# Shaping a minibinder against a bacterial DUF192 protein

The starting design is a 68-residue minibinder that sets a helix, a strand edge and a loop against its target, a bacterial DUF192 domain-containing protein.

Target sequence: MPDHQATAIRRIFSRLTAALCLAAFCCLSGCRDAEKPALKTEEVRFTKEGVLEILSAESDSVLAVLEIEIADTEYETQTGLMYRKEMKDNRGMLFLFDAEEQHAFYMKNTLIPLDIIFIGSNREIATIRRNAQPLDEGSIPSGVPVQYVLEVNAGLSEQWGLEPGDRIRWERTD

Starting design: MLEFDNFREAWDFIDKKGLKLVKPGPFSPSEVPREPYSIGEFYDEEDNKVYTFFFENGKVFAEIKKVE

Predicted structure:
């Protein structure tokens, strides 16, 4: 009768592993010294959900191409880019609201500086709040009714030469 | 229970303590978050404690619980 198998294995015939064996010895003793009780922490990361282009109203040229996350539930639109410690310059978040209305944003719990681009239901840029600062608790209203909002790293709206009237278009890729 | 004057002070504490996000908070469903609301839960790996941050009455508070 196999010794290792009978003693430990039988009691753990569960898948436990079975694979016991192990000599499980090495696994058990090694890990035990260093193991800390730990809660699973969440690393908030980018998950590509679409591609977005911004088009010049004057020339019809493509001013920017972005990979986007899409916030279209109440929870997602309330959370936005909060907790994010960084975002690549070719990425952004597009907020989809059910109706064209005034919306207000703020930078509470938002750790990266942003340009906030307010967009009408006709998919034209209406206004841009540039350089919204991290953790600023002030309200940032759209000022006019809008149905979409695009958030990108601060400075990019100027770098791309965005103007009111420029258009967006996007496609989901998830 | 800890108290902070604003979000920046709370995040300064989170950073200095090295707290790790466990769960993002839910927010008010209809607009700018209404009070009170949960901001999030953070874990202190060194002390094995969970901090629950929430906003109420214009300030941020943190409730602390020891994890078994």
């Amino acid at each position: 009768m196999p010794d290792h198998q009978a003693t430990a294995i039988r009691r753990i015939f569960s898948r436990l592993t079975a694979a016991l064996c192990l000599a499980a010895f090495c696994c058990l003793s090694g890990c035990r010294d260093a193991e800390k009780p730990a809660l699973k922490t969440e690393e908030v990361r980018f998950t590509k959900e679409g591609v977005l282009e911004i088009l010049s109203a004057e020339s019809d040229s493509v001013l920017a191409v972005l990979e986007i996350e899409i916030a279209d539930t109440e929870y997602e639109t309330q959370t936005g880019l909060m907790y994010r410690k960084e975002m690549k310059d070719n990425r952004g978040m597009l907020f989809l609201f059910d109706a064209e209305e005034q919306h207000a944003f703020y930078m509470k719990n938002t750790l990266i500086p942003l340009d906030i681009i307010f967009i009408g239901s006709n998919r034209e840029i209406a206004t841009i709040r540039r350089n919204a600062q991290p953790l600023d608790e002030g309200s940032i209203p759209s000022g006019v009714p809008v149905q979409y909002v695009l958030e990108v790293n601060a400075g990019l709206s100027e770098q791309w030469g965005l103007e009111p009237g420029d258009r967006i278009r996007w496609e989901r890729t998830d | 229970m800890l108290e902070f004057d604003n979000f920046r002070e709370a995040w300064d504490f989170i950073d200095k303590k090295g707290l790790k996000l466990v769960k993002p908070g839910p927010f008010s469903p209809s607009e700018v978050p209404r009070e009170p609301y949960s901001i999030g839960e953070f874990y202190d790996e060194e002390d094995n404690k969970v901090y629950t941050f929430f906003f109420e009455n214009g300030k941020v508070f943190a409730e602390i619980k020891k994890v078994e």

On the binder's first helix, Trp11 lies against target Tyr83, Asn109, Leu111 and Leu135. On its second strand, Leu21 pairs backbones with target Glu42. In the following loop, binder Phe27 rests on target Gln78 and Met82.

All structures and outcomes here come from computer prediction, with no laboratory measurement behind them. Each variant mutates the binder, starting from the best design so far, called the current lead.

## Variant 1: serine 28 to arginine

Problem: What does a long, positive side chain do in the binder's loop?

Solution: The variant is predicted to bind far more weakly. Ser28 only grazes target Gln78, and with arginine the binder cannot be placed reliably, so the contacts offer no explanation.

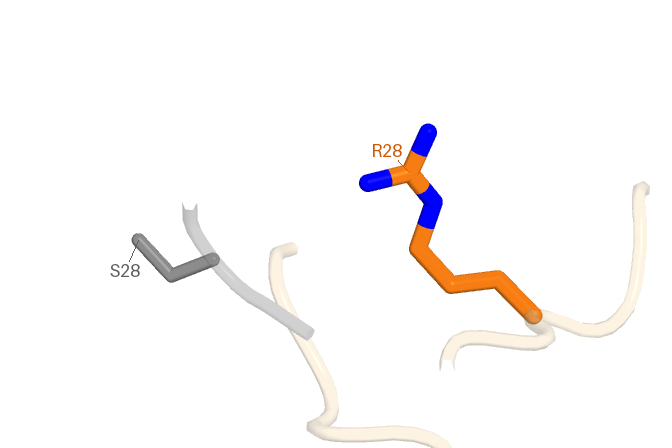
Serine 28 to arginine, overlaid on the earlier pose, with the old side chain gray and the new orange; target residues, blue in other close-ups, are too distant to appear. Only one of the repeated predictions is pictured each time, with dashes for its possible hydrogen bonds; the description keeps to bonds found in a majority of the models.

## Variant 2: proline 24 to asparagine

Problem: How does a flexible, polar residue compare with this loop proline?

Solution: Predicted binding is greatly reduced. Pro24 rests against target Tyr83, whereas the variant has no dependable placement. The proline ring may both supply nonpolar contact and hold the loop in shape.

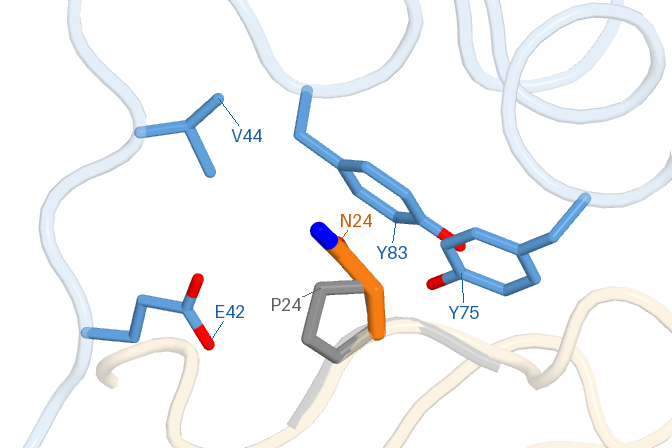
Proline 24 to asparagine, overlaid on the earlier pose, near target Glu42, Val44, Tyr75 and Tyr83.

## Variant 3: phenylalanine 7 to threonine, glycine 25 to alanine, proline 29 to valine, serine 30 to leucine

Problem: What follows from a smaller helix residue and a more hydrophobic loop?

Solution: This variant is predicted to bind far more tightly and becomes the current lead. The binder shifts, and positions 29 and 30 leave target Glu74. Val29 forms backbone hydrogen bonds with target Gln78 and Tyr106 and nestles against Met82, Phe95 and Phe105, while Leu30 meets target Phe97 and Phe105. Valine has the backbone NH that proline lacks, and both new side chains suit this greasy patch.

Ala25 keeps glycine's backbone bond to target Tyr83, while Thr7 largely gives up Phe7's contacts with target Lys108, Asn109 and Glu137. Binder Asp15 gains a salt bridge to target Lys85. The loop plausibly drives the gain, but no mutation is tested alone.

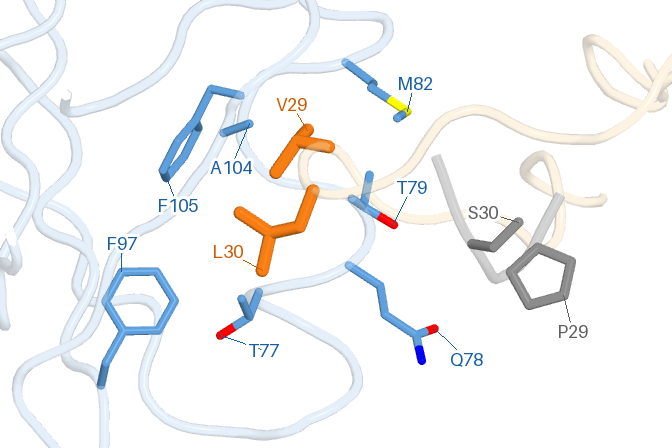
Proline 29 to valine and serine 30 to leucine, with the old binder overlaid on the new pose, near target Gln78, Met82, Phe97 and Phe105.

## Variant 4: asparagine 57 to serine, lysine 59 to tyrosine, glutamate 63 to asparagine, valine 67 to tryptophan

Problem: How do four mutations toward the binder's C-terminus fare?

Solution: They score far below the current lead, leaving the binding position uncertain. Of the original residues, only Val67 has a steady partner, target Leu39. Tryptophan may be too bulky there, or the other mutations may disturb the fold.

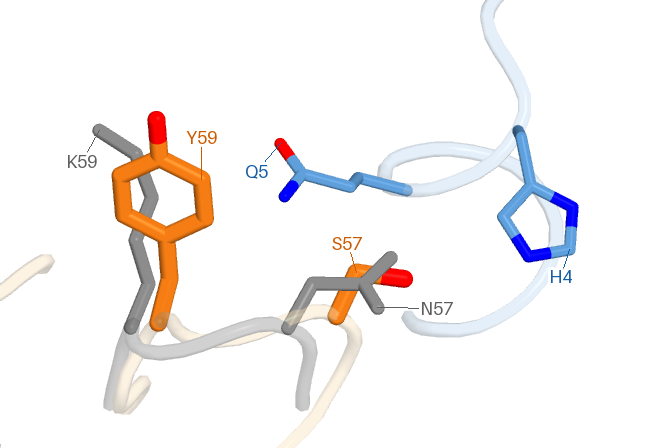
Lysine 59 to tyrosine and asparagine 57 to serine, overlaid on the earlier pose, near target His4 and Gln5.

## Variant 5: leucine 21 to isoleucine, valine 22 to lysine, asparagine 48 to glycine, threonine 52 to tyrosine

Problem: What happens when the second and fourth strands change together?

Solution: The combination is expected to hurt badly. In the lead, Leu21 touches target Glu42 and Tyr83, Val22 meets target Thr41, and Asn48 meets target Lys36; Thr52 has no steady partner. No reliable complex emerges, possibly because the strand pairing with Glu42 is disturbed.

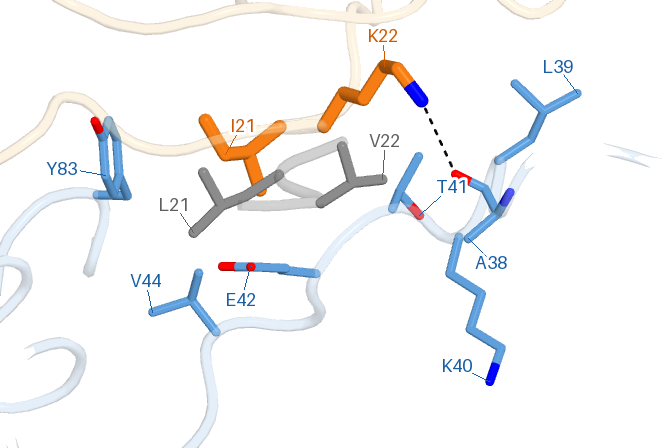
Leucine 21 to isoleucine and valine 22 to lysine, near target Leu39, Thr41, Glu42 and Tyr83.

## Variant 6: serine 28 to arginine

Problem: How does arginine fare in the remodelled loop?

Solution: Predicted binding is sharply reduced. Where serine touches only target Gln78, arginine also reaches Met82, bonds to the Tyr106 backbone and forms a salt bridge with Glu151. However, the binder shifts, and its Val29 loses both the backbone bond to target Gln78 and the contact with Met82. The new interactions apparently cannot repay that loss.

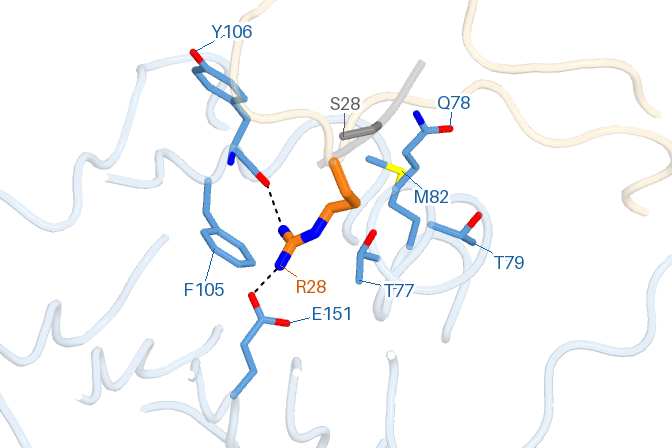
Serine 28 to arginine, near target Gln78, Met82, Tyr106 and Glu151.

## Variant 7: tryptophan 11 to phenylalanine

Problem: What does a smaller aromatic ring do on the helix?

Solution: Predicted binding is improved, making this the current lead. Phe11 keeps tryptophan's target partners, Tyr83, Asn109, Leu111 and Leu135. Binder Ala25 gains a backbone bond to target Gln78 and binder Thr7 settles against target Leu135, although binder Tyr37 loses its hydrogen bond to target Glu137. The smaller ring may let the surrounding surfaces fit more closely.

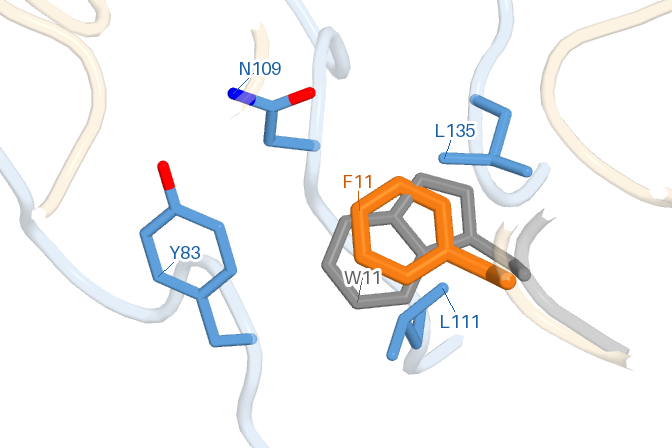
Tryptophan 11 to phenylalanine, near target Tyr83, Asn109, Leu111 and Leu135.

## Variant 8: serine 28 to arginine

Problem: With binder Phe11 in place, what does the loop arginine do?

Solution: It scores far below the current lead. Position 28 trades its contact with target Gln78 for a backbone bond to Tyr106. Binder Ala25 and Val29 both lose their backbone bonds to target Gln78, and Val29 leaves target Met82, again suggesting that arginine unseats its neighbours.

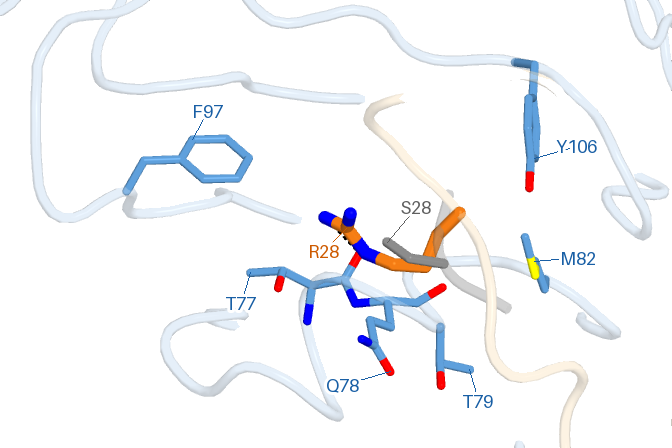
Serine 28 to arginine, near target Gln78, Met82, Phe97 and Tyr106.

## Variant 9: phenylalanine 11 to tyrosine, phenylalanine 27 to isoleucine, leucine 30 to methionine, phenylalanine 42 to glycine

Problem: What comes of replacing four hydrophobic residues across helix, loop and third strand?

Solution: Much weaker binding is predicted, with no trustworthy placement. In the lead, Phe11 and Phe42 both touch target Tyr83, Phe27 meets target Met82 and Lys108, and Leu30 covers the aromatic patch. Glycine at 42 could leave a cavity, but its effect cannot be separated from the others.

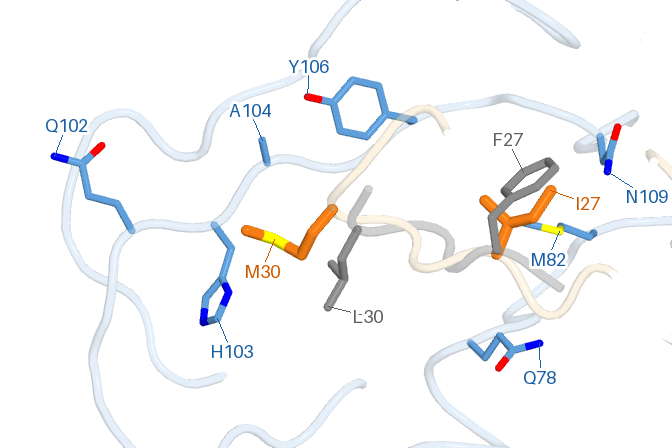
Leucine 30 to methionine and phenylalanine 27 to isoleucine, overlaid on the earlier pose, near target Gln78, Met82 and Tyr106.

## Variant 10: leucine 21 to asparagine, alanine 25 to tyrosine, phenylalanine 42 to valine, glutamate 45 to leucine

Problem: How does the binder respond to new sizes and polarities in its strands and loops?

Solution: Predicted binding falls steeply, and the complex is left undefined. Binder Leu21, Ala25 and Phe42 all engage target Tyr83 in the lead, while Glu45 has no steady contact. Changing three neighbours of that tyrosine probably spoils the fit around it.

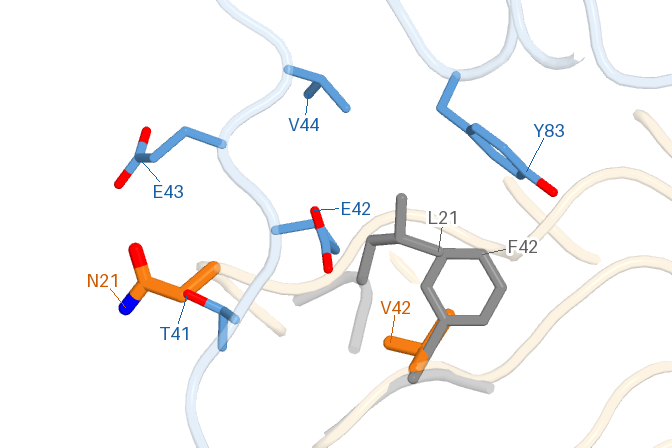
Leucine 21 to asparagine and phenylalanine 42 to valine, overlaid on the earlier pose, near target Thr41, Glu42 and Tyr83.

## Variant 11: phenylalanine 11 to tryptophan, valine 29 to proline, arginine 34 to glutamate, phenylalanine 55 to tyrosine

Problem: What if two starting residues return, alongside a loop charge reversal and a fourth-strand hydroxyl?

Solution: The variant scores far lower and finds no convincing position. In the lead, Arg34 has no steady partner and Phe55 touches target Glu137. Earlier leads accommodate Trp11, so Pro29 is a likelier suspect: it cannot donate a backbone hydrogen bond where Val29 pairs with target Gln78 and Tyr106.

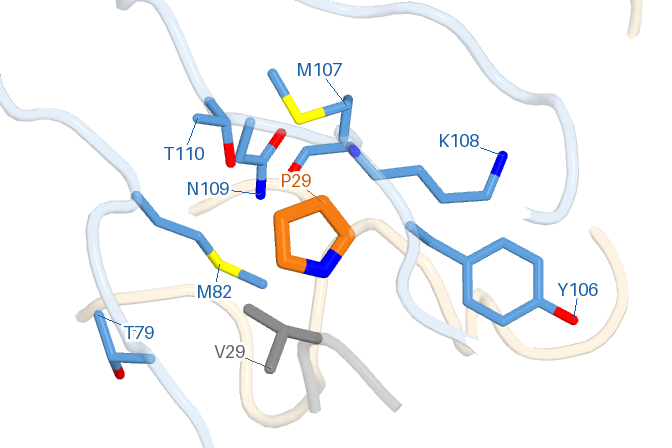
Valine 29 to proline, overlaid on the earlier pose, near target Met82, Tyr106 and Lys108.

## Variant 12: phenylalanine 11 to lysine, proline 26 to asparagine, valine 29 to phenylalanine, leucine 30 to tyrosine

Problem: What results from a charge on the helix and a bulkier loop?

Solution: These mutations are expected to hurt severely, and no clear binding arrangement appears. Pro26 only skims target Gln78, but the other three positions occupy largely hydrophobic sites. Lysine may bury a charge, and the aromatic rings may overfill the space that valine and leucine fit.

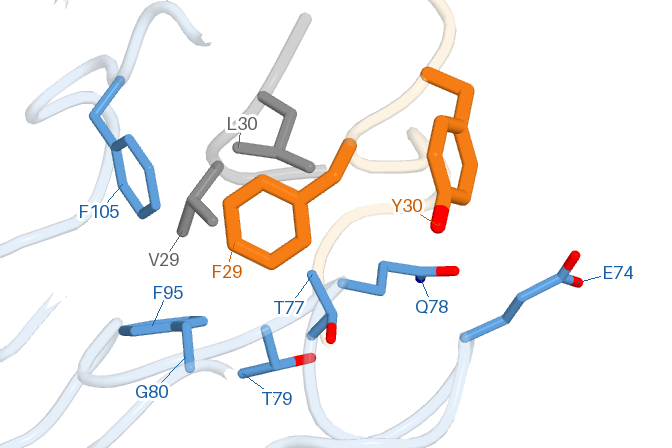
Valine 29 to phenylalanine and leucine 30 to tyrosine, overlaid on the earlier pose, near target Gln78, Phe95 and Phe105.

## Variant 13: proline 26 to leucine

Problem: How does leucine compare with proline at this loop position?

Solution: The variant is predicted to bind more weakly. Leu26 lies against target Tyr75 and Gln78, where proline hardly reaches Gln78, and binder Phe27 gains contact with target Asn109. These additions do not explain the decline; lost loop stiffness might.

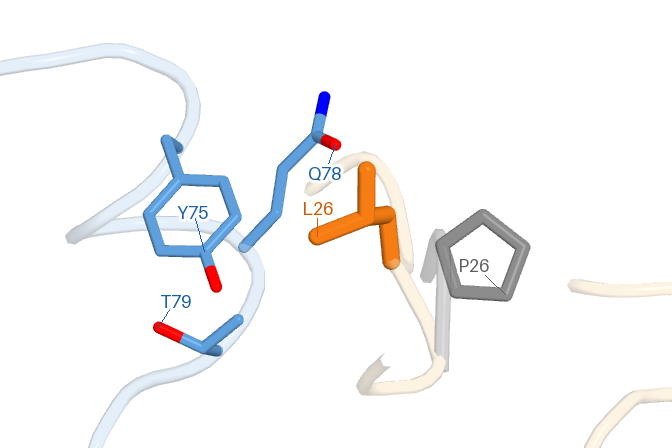
Proline 26 to leucine, with the old binder overlaid on the new pose, near target Tyr75, Gln78 and Thr79.

## Variant 14: proline 26 to glutamine, valine 32 to methionine, tyrosine 43 to valine, phenylalanine 55 to histidine

Problem: What is the net effect of these two loop and two strand mutations?

Solution: Predicted binding is essentially unchanged, so the current lead stays. Gln26, like proline, brushes target Gln78, and Val43 keeps tyrosine's contact with target Leu39. Met32 retains target Tyr106 and adds Lys108, while His55 hydrogen-bonds to target Glu137, which phenylalanine simply touches. These positions seem tolerant, though opposing effects could cancel.

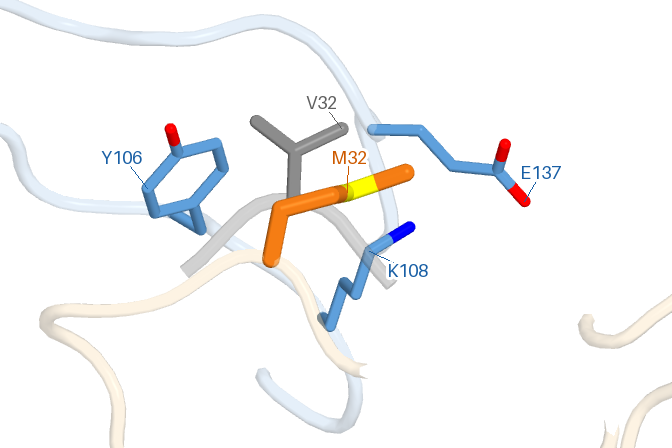
Valine 32 to methionine, near target Tyr106, Lys108 and Glu137.

## Variant 15: proline 24 to alanine, phenylalanine 27 to histidine, isoleucine 39 to valine, phenylalanine 42 to tyrosine

Problem: How do smaller or more polar residues fare in the loop and third strand?

Solution: They score far below the current lead. All four keep some contact, but Ala24 loses target Glu42, His27 loses target Met82, and Val39 loses a backbone bond to target Asn109. Tyr42 stays on target Tyr83. Binder Ala25 also drops its bond to target Gln78, so several small losses may outweigh the contacts gained elsewhere.

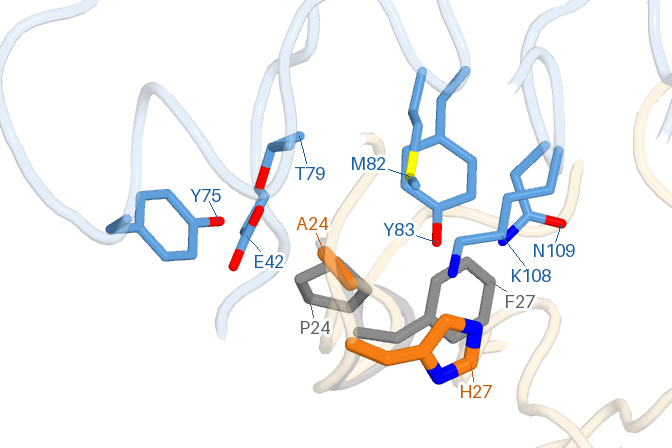
Proline 24 to alanine and phenylalanine 27 to histidine, near target Glu42, Met82, Tyr83 and Lys108.

## Variant 16: phenylalanine 27 to glycine

Problem: What happens when this loop side chain is removed?

Solution: Predicted binding is reduced. Phe27 lies against target Met82 and Lys108, whereas glycine only grazes Gln78 and Lys108. Binder Ala25 and Ile39 also lose backbone bonds to target Gln78 and Asn109, respectively. The ring probably provides nonpolar contact and steadies the loop.

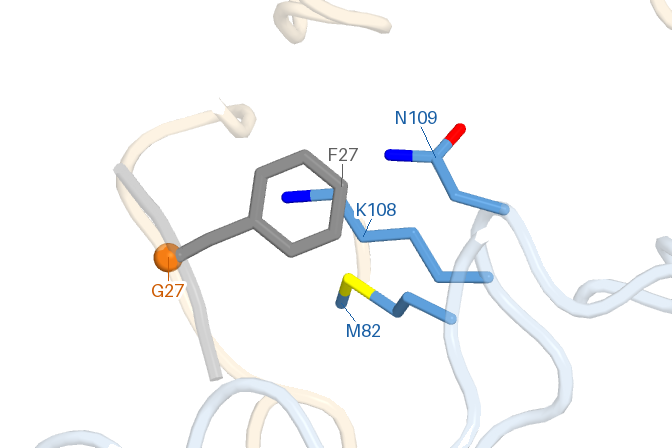
Phenylalanine 27 to glycine, near target Met82, Lys108 and Asn109.

## Variant 17: arginine 8 to leucine, aspartate 15 to glutamine, proline 24 to tryptophan, phenylalanine 55 to arginine

Problem: What follows from redistributing charge and putting a large ring in the loop?

Solution: The variant is predicted to bind far more weakly and cannot be positioned with confidence. In the lead, Arg8 touches target Leu135 and Phe55 touches target Glu137. Glutamine cannot keep Asp15's salt bridge to target Lys85, and tryptophan may crowd Pro24's site beside target Glu42 and Tyr83. The individual effects remain unresolved.

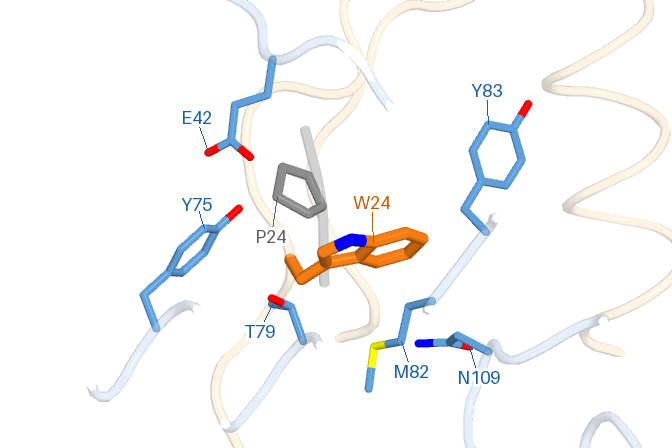
Proline 24 to tryptophan, near target Glu42, Tyr75, Met82 and Tyr83.

## The final design and what the target favors

Variant 7 is the best design overall and is predicted to bind far more tightly than the start. It carries phenylalanine 7 to threonine, tryptophan 11 to phenylalanine, glycine 25 to alanine, proline 29 to valine and serine 30 to leucine.

Final design: MLEFDNTREAFDFIDKKGLKLVKPAPFSVLEVPREPYSIGEFYDEEDNKVYTFFFENGKVFAEIKKVE

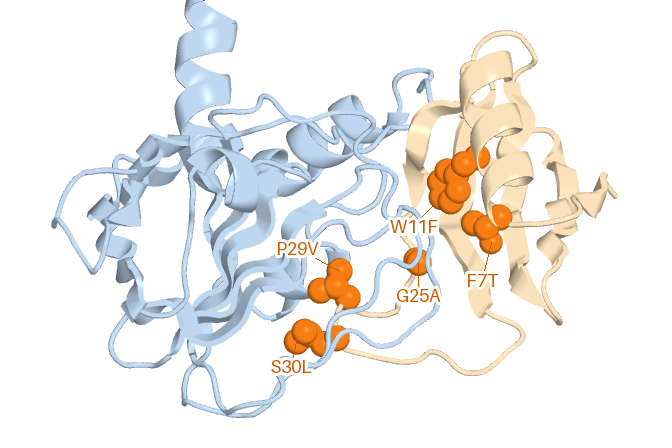
The final complex, with the target pale blue, the binder pale orange and side chains that differ from the start as orange spheres.

The predictions favor a binder loop that presents medium-sized hydrophobic residues, Val29 and Leu30, to target Met82, Phe95, Phe97 and Phe105, with the backbone at 29 free to pair with target Gln78 and Tyr106. Nearby, they favor proline at 24, phenylalanine at 27 and small residues at 25 and 28.

Around target Tyr83, they prefer phenylalanine to tryptophan at binder position 11. They also support keeping binder Leu21, Ile39 and Phe42, along with Asp15 opposite target Lys85, although these are changed only in groups. Binder positions 32, 43 and 55 appear more forgiving.

The predictions disfavor arginine at 28, asparagine at 24, leucine at 26 and glycine at 27, as well as combinations that put charge at 11, proline at 29 or aromatic rings at 29 and 30. Overall, they favor preserving the loop's backbone hydrogen bonds and hydrophobic fit over adding contacts at their expense.